The target is an OB domain-containing protein.

Target sequence: MEHARPRFIRDMREGEKVSVVGLVVSKSETGYVILDDGTGQATVLVPSDDVLRSIRPGEPIRVIGSVIGEGEIRSYLVQPMKGLDMELYREYMKLREKLKREKDDNQT

Starting binder sequence: MKKSKKILKEGLKNSIKYLEENKEHDKYSVDIFKKEDRMLISLYDEDGNENGIIYGDKKVSNFEFDSDKYYSKEEIIKELKEKLKELEE

This is the structural model for those sequences.
Amino acid sequence: MEHARPRFIRDMREGEKVSVVGLVVSKSETGYVILDDGTGQATVLVPSDDVLRSIRPGEPIRVIGSVIGEGEIRSYLVQPMKGLDMELYREYMKLREKLKREKDDNQT
Amino acid sequence: MKKSKKILKEGLKNSIKYLEENKEHDKYSVDIFKKEDRMLISLYDEDGNENGIIYGDKKVSNFEFDSDKYYSKEEIIKELKEKLKELEE
């Protein structure tokens, strides 16, 4: 199975398969949650009622799914990330981008 | 402490499973990021797909991956299984 590319919500584009990590802001009884990763908010369609019941507002989750519209993800997988420090994750992602750019510059 | 070990074990098991099931890629990069009392490990295949995230208290685990190198799937799985065994003992 192919895995999805990690994306910040602001950078995801319709038609992509993405991995997004964010905090659950709210959840509906109709099968979606609102996810905030510090760059934006996305509506995430949850794959089942069992998964929806496992999600707690205020806790981080990792979502793998297809971007089906502006700010919308149809998720195939929801992974609880209880205890993840979202600021640490964002700092890591920014540092990773910077270090990859620096390595590219040094290798030319 | 006990919750931190459980979270770390879950990440290890999930990452091992993903690697064992992935038949399309032979090489992976491993990023380790530590700050204060926290640790995050992220696994990427050679196409840049995120294969796993392992996180927890940095006191409960010591991983020795070089973020500038690619590792074989087998090398990573071996290290992750060894760490998982240490946590279960």
């Amino acid at each position: 199975m192919e895995h999805a590319r990690p994306r910040f919500i602001r950078d995801m584009r319709e038609g992509e398969k993405v991995s997004v990590v964010g905090l659950v802001v709210s959840k509906s009884e109709t099968g979606y949650v609102i996810l905030d990763d510090g760059t934006g908010q996305a509506t995430v369609l949850v794959p089942s009622d069992d998964v929806l019941r496992s999600i707690r507002p205020g806790e981080p989750i990792r979502v793998i799914g297809s971007v089906i519209g502006e700010g919308e993800i149809r998720s195939y997988l929801v992974q609880p990330m209880k205890g993840l420090d979202m600021e640490l994750y964002r700092e890591y992602m920014k540092l990773r981008e910077k270090l990859k750019r620096e390595k590219d510059d040094n290798q030319t | 402490m006990k919750k931190s070990k459980k979270i770390l074990k879950e990440g290890l098991k999930n990452s091992i499973k993903y690697l064992e099931e992935n038949k399309e890629h032979d090489k992976y990069s491993v990023d380790i990021f530590k700050k204060e009392d926290r640790m995050l490990i992220s696994l990427y295949d050679e196409d840049g797909n995120e294969n796993g995230i392992i996180y927890g208290d940095k006191k409960v685990s010591n991983f020795e991956f070089d973020s500038d190198k690619y590792y074989s799937k087998e090398e990573i799985i071996k290290e992750l299984k060894e760490k998982l065994k240490e946590l279960e003992e």

All structures and effects described here are model predictions, and none has been checked by experiment.

What happens when the binder takes F33A, N49Y and E50Q together? Predicted binding is reduced, so the starting design remains the baseline. Its Phe33, on the first strand, lies against the target's helical Leu88, Glu91, Tyr92 and Leu95. In a binder loop, Asn49 meets target His3 and Ala4, while Glu50 forms a salt bridge with target Arg62. Alanine gives up a broad nonpolar surface, but the candidate cannot be placed reliably, and no single mutation can be blamed.

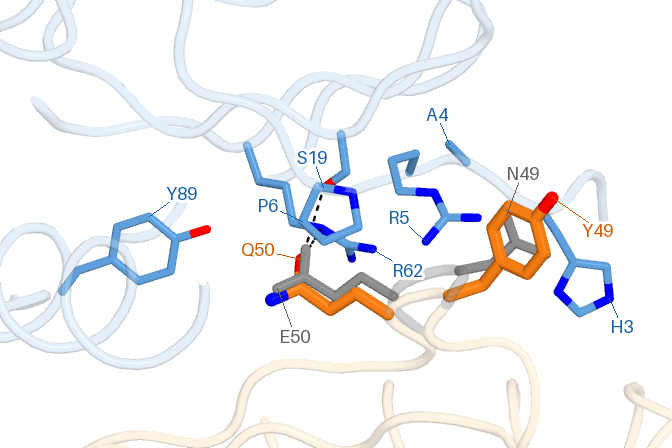
E50Q and N49Y near target His3, Ala4, Ser19 and Arg62, with old side chains in gray, new ones in orange and target residues in blue. Here and below, any dashes link polar atoms that lie close in one sampled model; the text follows the consensus of the predictions, so the two can differ.

How does the binder fare with K35L, N49H and Y55F? It is predicted to bind worse. Leucine cannot keep Lys35's salt bridge to target Glu91, and phenylalanine lacks the hydroxyl with which Tyr55 can hydrogen-bond to the backbone of target Met81 and Lys82. These losses may matter, as may the histidine at 49, though the new contacts are uncertain.

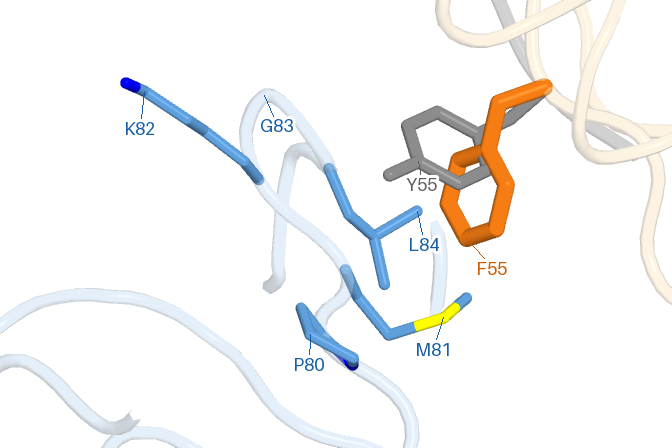
Y55F, overlaid on the baseline's pose, beside target Met81, Lys82, Gly83 and Leu84.

What about E24A, R38P and I53Y? The result is a large predicted loss, with no dependable binding arrangement. Binder Glu24 only grazes the target, but Arg38 pairs with target Asp85, and Ile53 nestles among target Arg62, Met81 and Tyr89. Proline removes the charge and may distort the second strand, while tyrosine may be too bulky for the isoleucine's place.

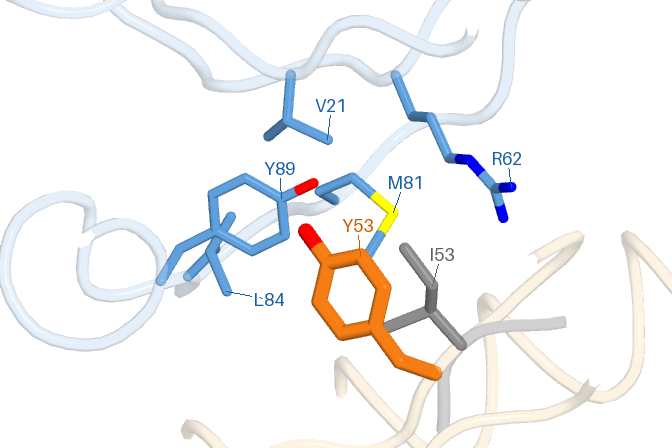
I53Y among target Val21, Arg62, Met81 and Tyr89.

What do I7N, F33M and Y55N do? They weaken predicted binding. The binder's helical Ile7 brushes target Lys82 and Gly83, and Tyr55 lies along the same target loop, from Met81 to Leu84. Removing the aromatic rings at both 33 and 55 plausibly costs packing, although the model does not settle on where this candidate sits.

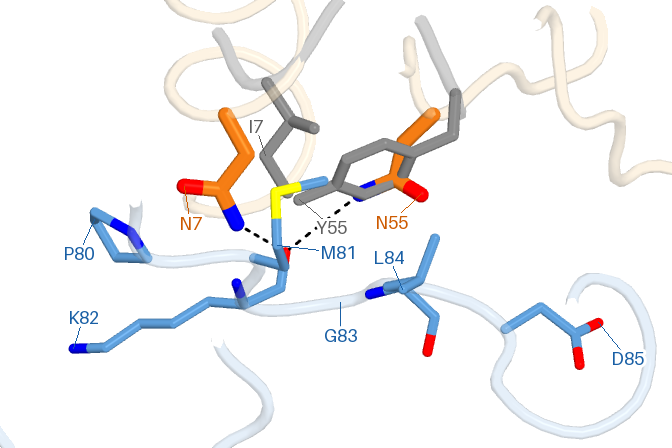
Y55N and I7N beside the target stretch from Pro80 to Asp85.

What is the effect of L40W alone? Predicted binding is reduced. Leu40, on the binder's second strand, rests against target Tyr89 and Tyr92. Tryptophan is also hydrophobic but much larger, so crowding is a reasonable guess in the absence of a trustworthy model of the complex.

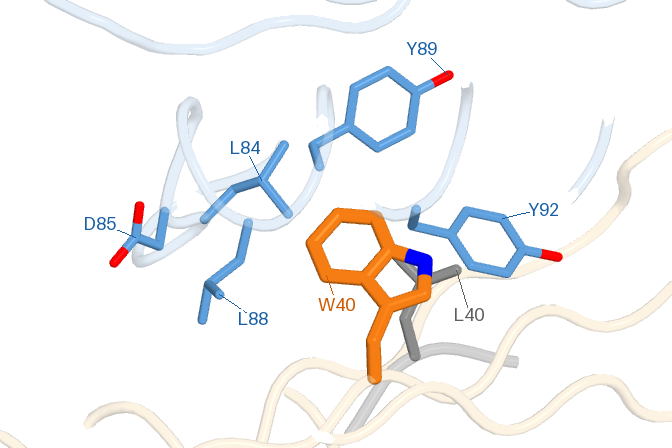
L40W facing target Leu88, Tyr89 and Tyr92.

And L40Y? This too is a predicted loss against the baseline, again without a reliable placement. Tyrosine brings a rigid ring and a polar hydroxyl to a spot where leucine meets the target's aromatic side chains, and either feature could fit poorly.

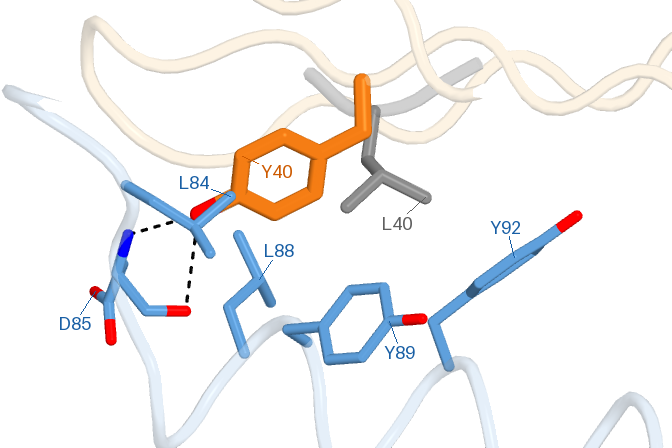
L40Y facing target Leu88, Tyr89 and Tyr92.

How do D31N, L40P and Y55R perform together? Predicted binding is far weaker, and the new contacts cannot be read with confidence. Asparagine removes the charge behind binder Asp31's salt bridge to target Arg96, and arginine replaces the ring lying along the target's Met81 loop. Proline, which lacks a backbone amide hydrogen, may also disrupt the strand at 40. Any of these could contribute.

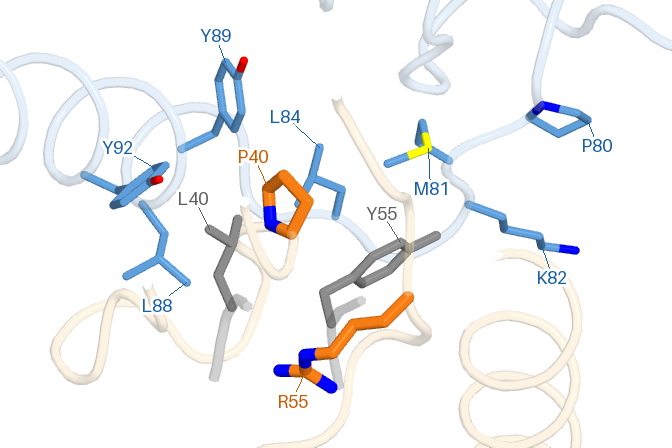
Y55R and L40P, overlaid on the baseline's pose, near target Met81, Lys82, Tyr89 and Tyr92.

What does N22S do? Predicted binding is essentially unchanged. Neither asparagine nor serine keeps up a contact with the target from this binder loop, which probably explains the indifference. The mutation is not carried forward.

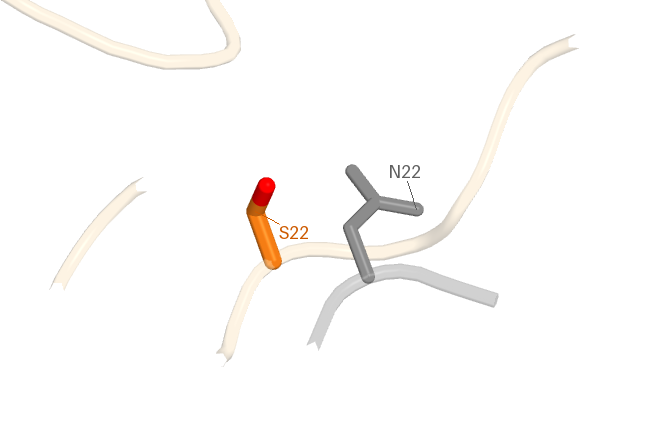
N22S, with the earlier binder overlaid on the new pose and no target residue near enough to show.

What happens with L40A? The candidate is predicted to bind worse. Its placement is uncertain, but a methyl group probably cannot reach target Tyr89 and Tyr92 as leucine does. Since larger residues also lose, this position seems to call for a particular size and shape.

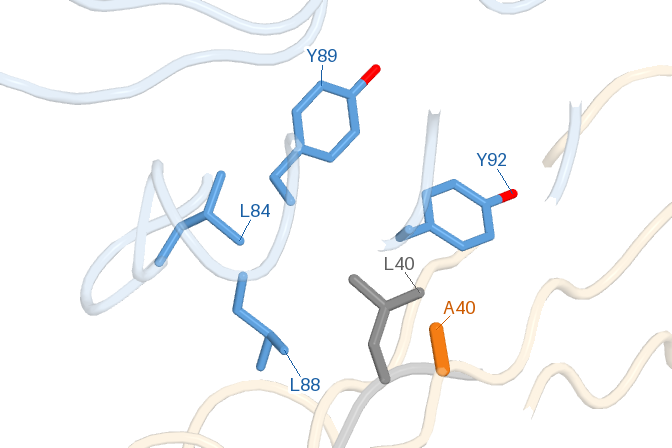
L40A opposite target Leu84, Leu88, Tyr89 and Tyr92.

How does N51I fare? It brings a predicted gain and becomes part of the baseline. Asn51, on the binder's third strand, has no lasting target contact, whereas isoleucine leans against target His3. Binder Tyr18 also picks up a contact with target Met1. A branched, nonpolar side chain suits a strand and may give the target's N-terminal tail a surface to settle on.

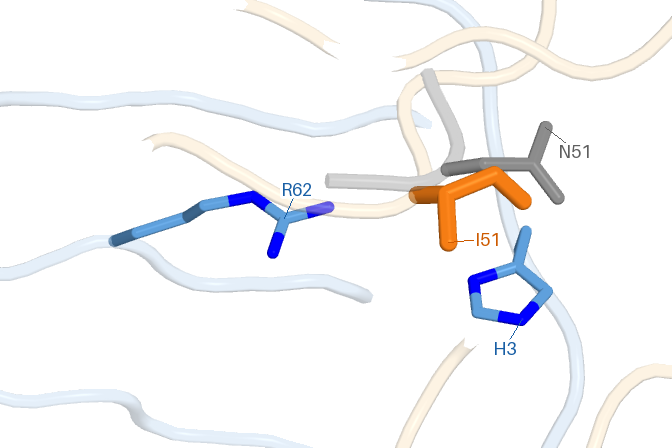
N51I near target His3 and Arg62.

With Ile51 in place, what do N49E, E50Q and Y55H do? Predicted binding is reduced. Binder Glu49 keeps contact with target Ala4 but not His3. Gln50 gains a hydrogen bond to target Tyr89, yet gives up the Arg62 salt bridge and the contacts with Ala4, Pro6 and Ser19. His55 touches target Leu84 and Asp85, without tyrosine's hydrogen bonds to the target backbone. Binder Tyr18 and Tyr44 also lose packing, so the changes are widespread and hard to assign to one mutation.

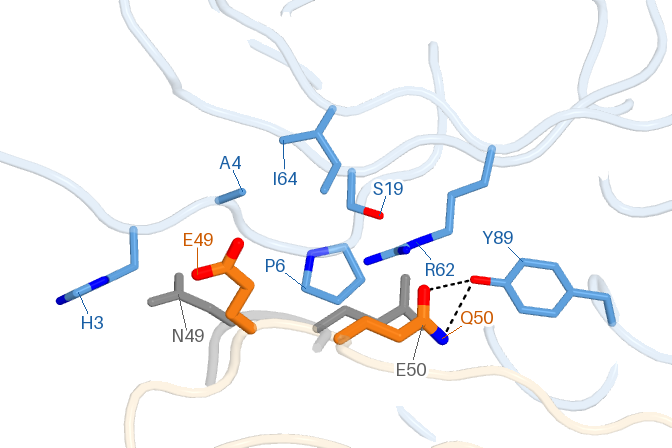
E50Q and N49E near target His3, Ala4, Ser19, Arg62 and Tyr89.

What does N49E do by itself? Predicted binding is again weaker than the baseline's. Glutamate lets go of target His3, which now meets binder Asp47. Binder Tyr18 parts from target Met1 and Leu77, and Tyr44 from target Pro6. A longer, charged side chain seems to shift the target's tail, and this could account for the previous candidate's loss.

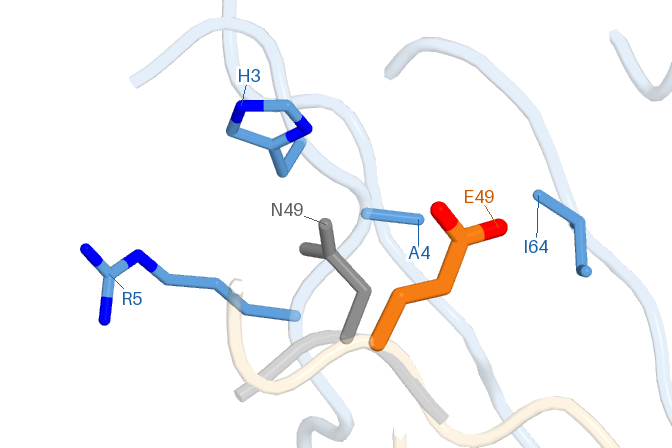
N49E beside target His3, Ala4 and Arg5.

What about S42V, E50Q and Y55H? Predicted binding is greatly improved, and all three join Ile51 in the baseline. Binder Val42 meets target Tyr92 as serine did, but offers the ring a more nonpolar surface and is well suited to a strand. Gln50 trades the salt bridge to target Arg62 for a hydrogen bond, adds another to Tyr89, and keeps the links to Ala4 and Ser19. Its amide can both donate and accept hydrogen bonds, which may suit this mixed polar site. His55 stays against the target loop, bonding to the backbone of Lys82 but no longer to that of Met81.

Elsewhere, binder Tyr44 gains packing against target Tyr92, and Ile51 and Ile53 gain backbone hydrogen bonds to target Arg62 and Gln79, respectively, while Tyr18 loses touch with target Met1. E50Q and Y55H also appear in a losing candidate alongside N49E, so their company evidently matters. None of the three is tested alone, and the gain belongs to the set.

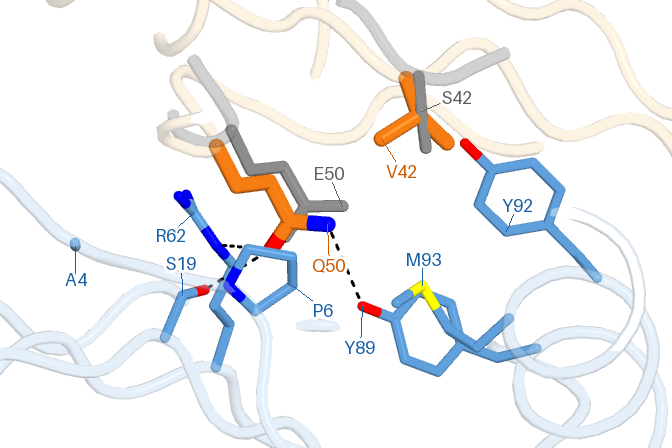
E50Q and S42V with target Ala4, Ser19, Arg62, Tyr89 and Tyr92.

How does this baseline respond to E24W? The mutation gives a predicted loss. Binder Glu24 only skims target Met1 and His3, and tryptophan finds no stable partner despite its size. The backbone hydrogen bond from binder Ile53 to target Gln79 disappears, but the local contacts do little to explain the result.

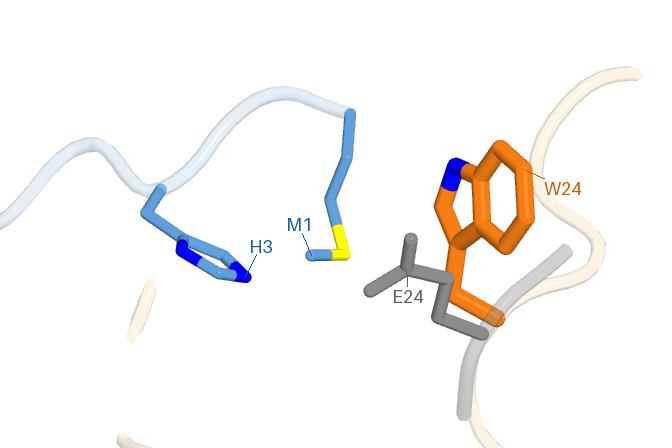
E24W near target Met1 and His3.

What comes of K35Q, Q50V and I51L? The candidate is predicted to bind far worse and has no well-defined position on the target. Valine cannot make Gln50's side-chain hydrogen bonds, and glutamine at 35 lacks the charge to pair with target Glu91. Leucine might also alter the strand where Ile51 bonds to target Arg62. These effects cannot be separated.

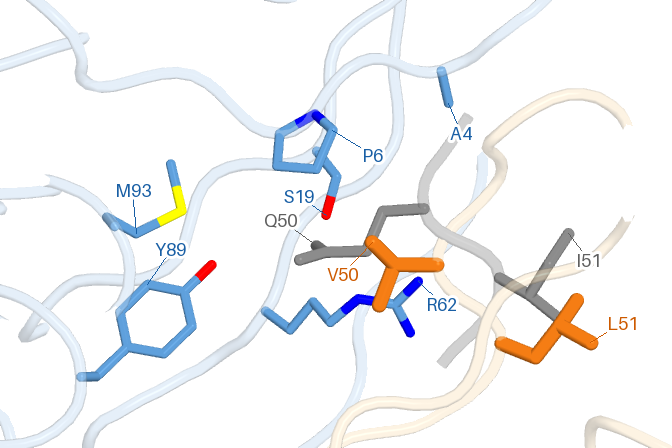
Q50V and I51L near target Ala4, Ser19, Arg62 and Tyr89.

What is the effect of L40G? Predicted binding drops sharply. In the baseline, binder Leu40 fits against target Leu88, Tyr89 and Tyr92, and glycine holds none of these contacts. Binder Phe33 gains target Tyr89 but loses Glu91, while Tyr18 and Ile53 lose their links to target Leu77 and Gln79. Removing the side chain probably leaves a hollow in the hydrophobic interface and may loosen the strand.

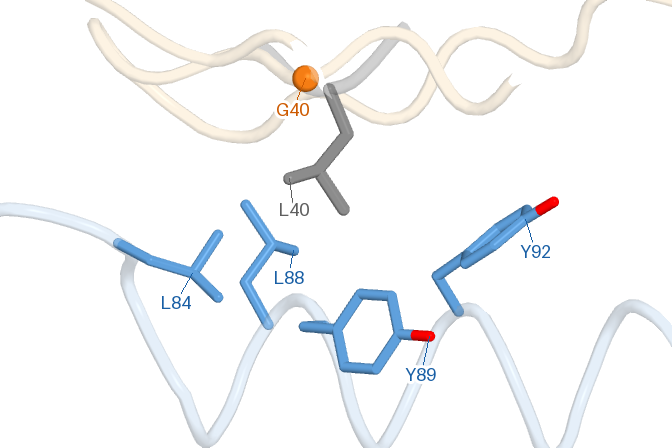
L40G opposite target Leu84, Leu88, Tyr89 and Tyr92.

What happens with D31Q, K35D and Q50Y? Predicted binding is greatly reduced, and the candidate's placement is unclear. In the baseline, binder Asp31 hydrogen-bonds to target Tyr92, a link that the longer glutamine may not preserve. Aspartate at 35 could repel target Glu91, lysine's former partner, and tyrosine may be too large for Gln50's place among target Ser19, Arg62 and Tyr89. Which matters most is unknown.

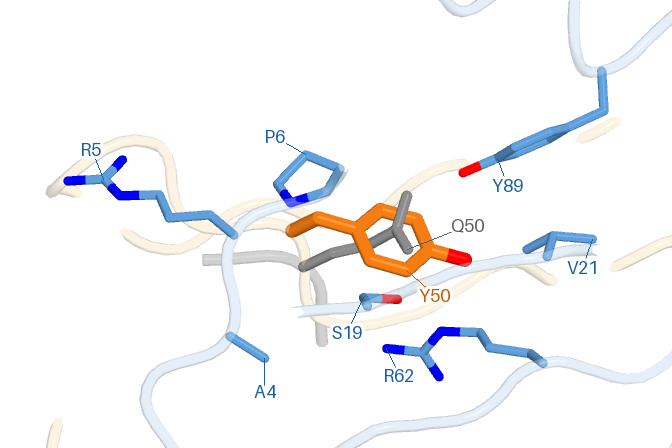
Q50Y, overlaid on the baseline's pose, near target Ala4, Pro6, Ser19, Arg62 and Tyr89.

How do R38L, L40F and Y44F fare together? They produce a large predicted loss. Binder Leu38 touches target Asp85 and Leu88 but cannot form arginine's salt bridge. Phe40 reaches target Leu84 and loses Tyr92. Phe44 lies against target Pro6 and Arg96, without tyrosine's hydrogen bonds to Tyr92 and Arg96. The added nonpolar surface apparently fails to make up for the lost polar pairings and altered fit, though each mutation's share is unknown.

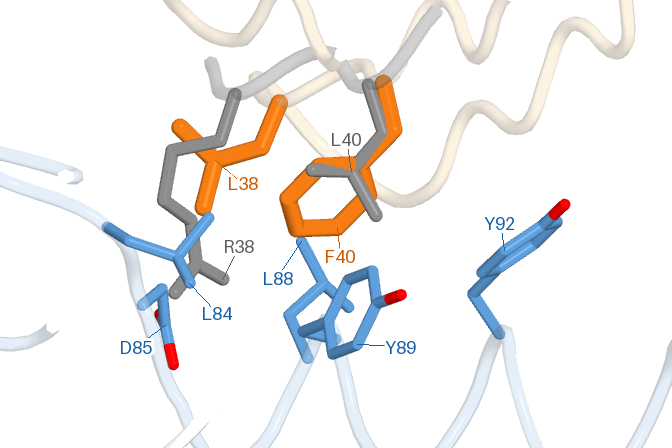
L40F and R38L near target Leu84, Asp85, Leu88, Tyr89 and Tyr92.

What does N49D do? Predicted binding is far weaker. Like asparagine, aspartate touches target His3 and Ala4 and hydrogen-bonds to the backbone of Ala4. Next door, however, binder Gln50 loses its backbone bond to target Ala4 and its packing against Ser19, and binder Ile51 loses its backbone bond to target Arg62. A negative charge here may unsettle the neighboring contacts, which would also fit the result for N49E.

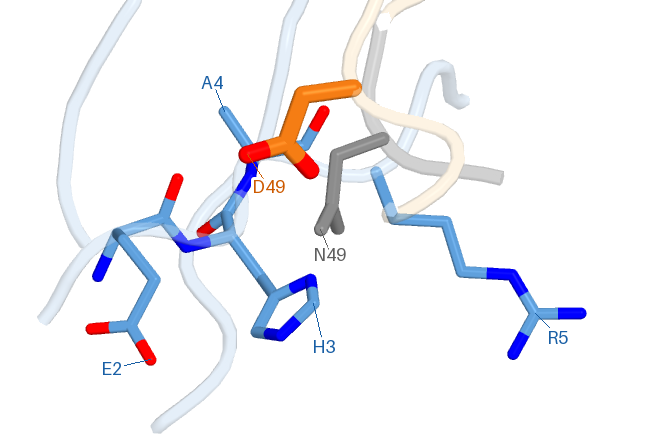
N49D beside target Glu2, His3, Ala4 and Arg5.

The best design overall carries S42V, E50Q, N51I and Y55H. It is predicted to bind far better than the starting design, with a confidently modelled interface.

Final binder sequence: MKKSKKILKEGLKNSIKYLEENKEHDKYSVDIFKKEDRMLIVLYDEDGNQIGIIHGDKKVSNFEFDSDKYYSKEEIIKELKEKLKELEE

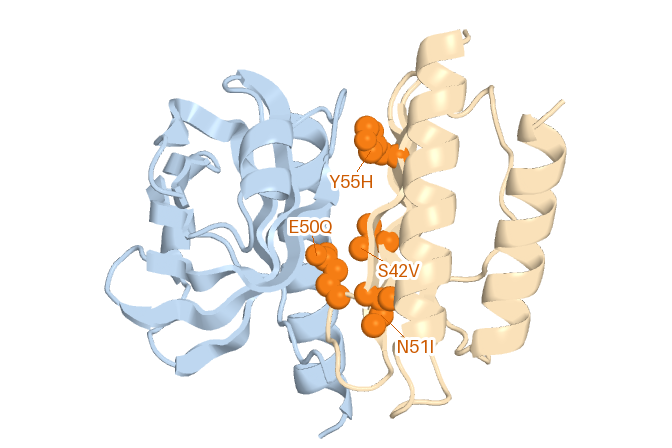
The final complex, with the target in pale blue, the binder in pale orange and the side chains that differ from the start as orange spheres.

The predictions favor a binder whose strands lay a fitted nonpolar surface against the target helix bearing Leu88, Tyr89 and Tyr92. In the best design this means an aromatic Phe33, a small branched Val42 and a medium-sized Leu40, which beats every larger or smaller replacement tried alone. Nearby, binder Ile53 and His55 cover the region around target Met81, and nonpolar isoleucine is preferred to asparagine at 51.

Around that surface, the favored design keeps polar partners: positive Lys35 and Arg38 for target Glu91 and Asp85, and hydrogen-bonding Asp31 and Tyr44 for target Tyr92. Neutral amides at binder positions 49 and 50 engage the target's N-terminal tail and its Ser19, Arg62 and Tyr89. Among these positions, only 40, 49 and 51 are tested singly, so the other preferences are less certain. The predictions argue against a negative charge at 49, a cavity or bulky ring at 40 and tryptophan at 24, and more tentatively against proline in the strands or trading salt bridges and hydrogen bonds for extra nonpolar surface.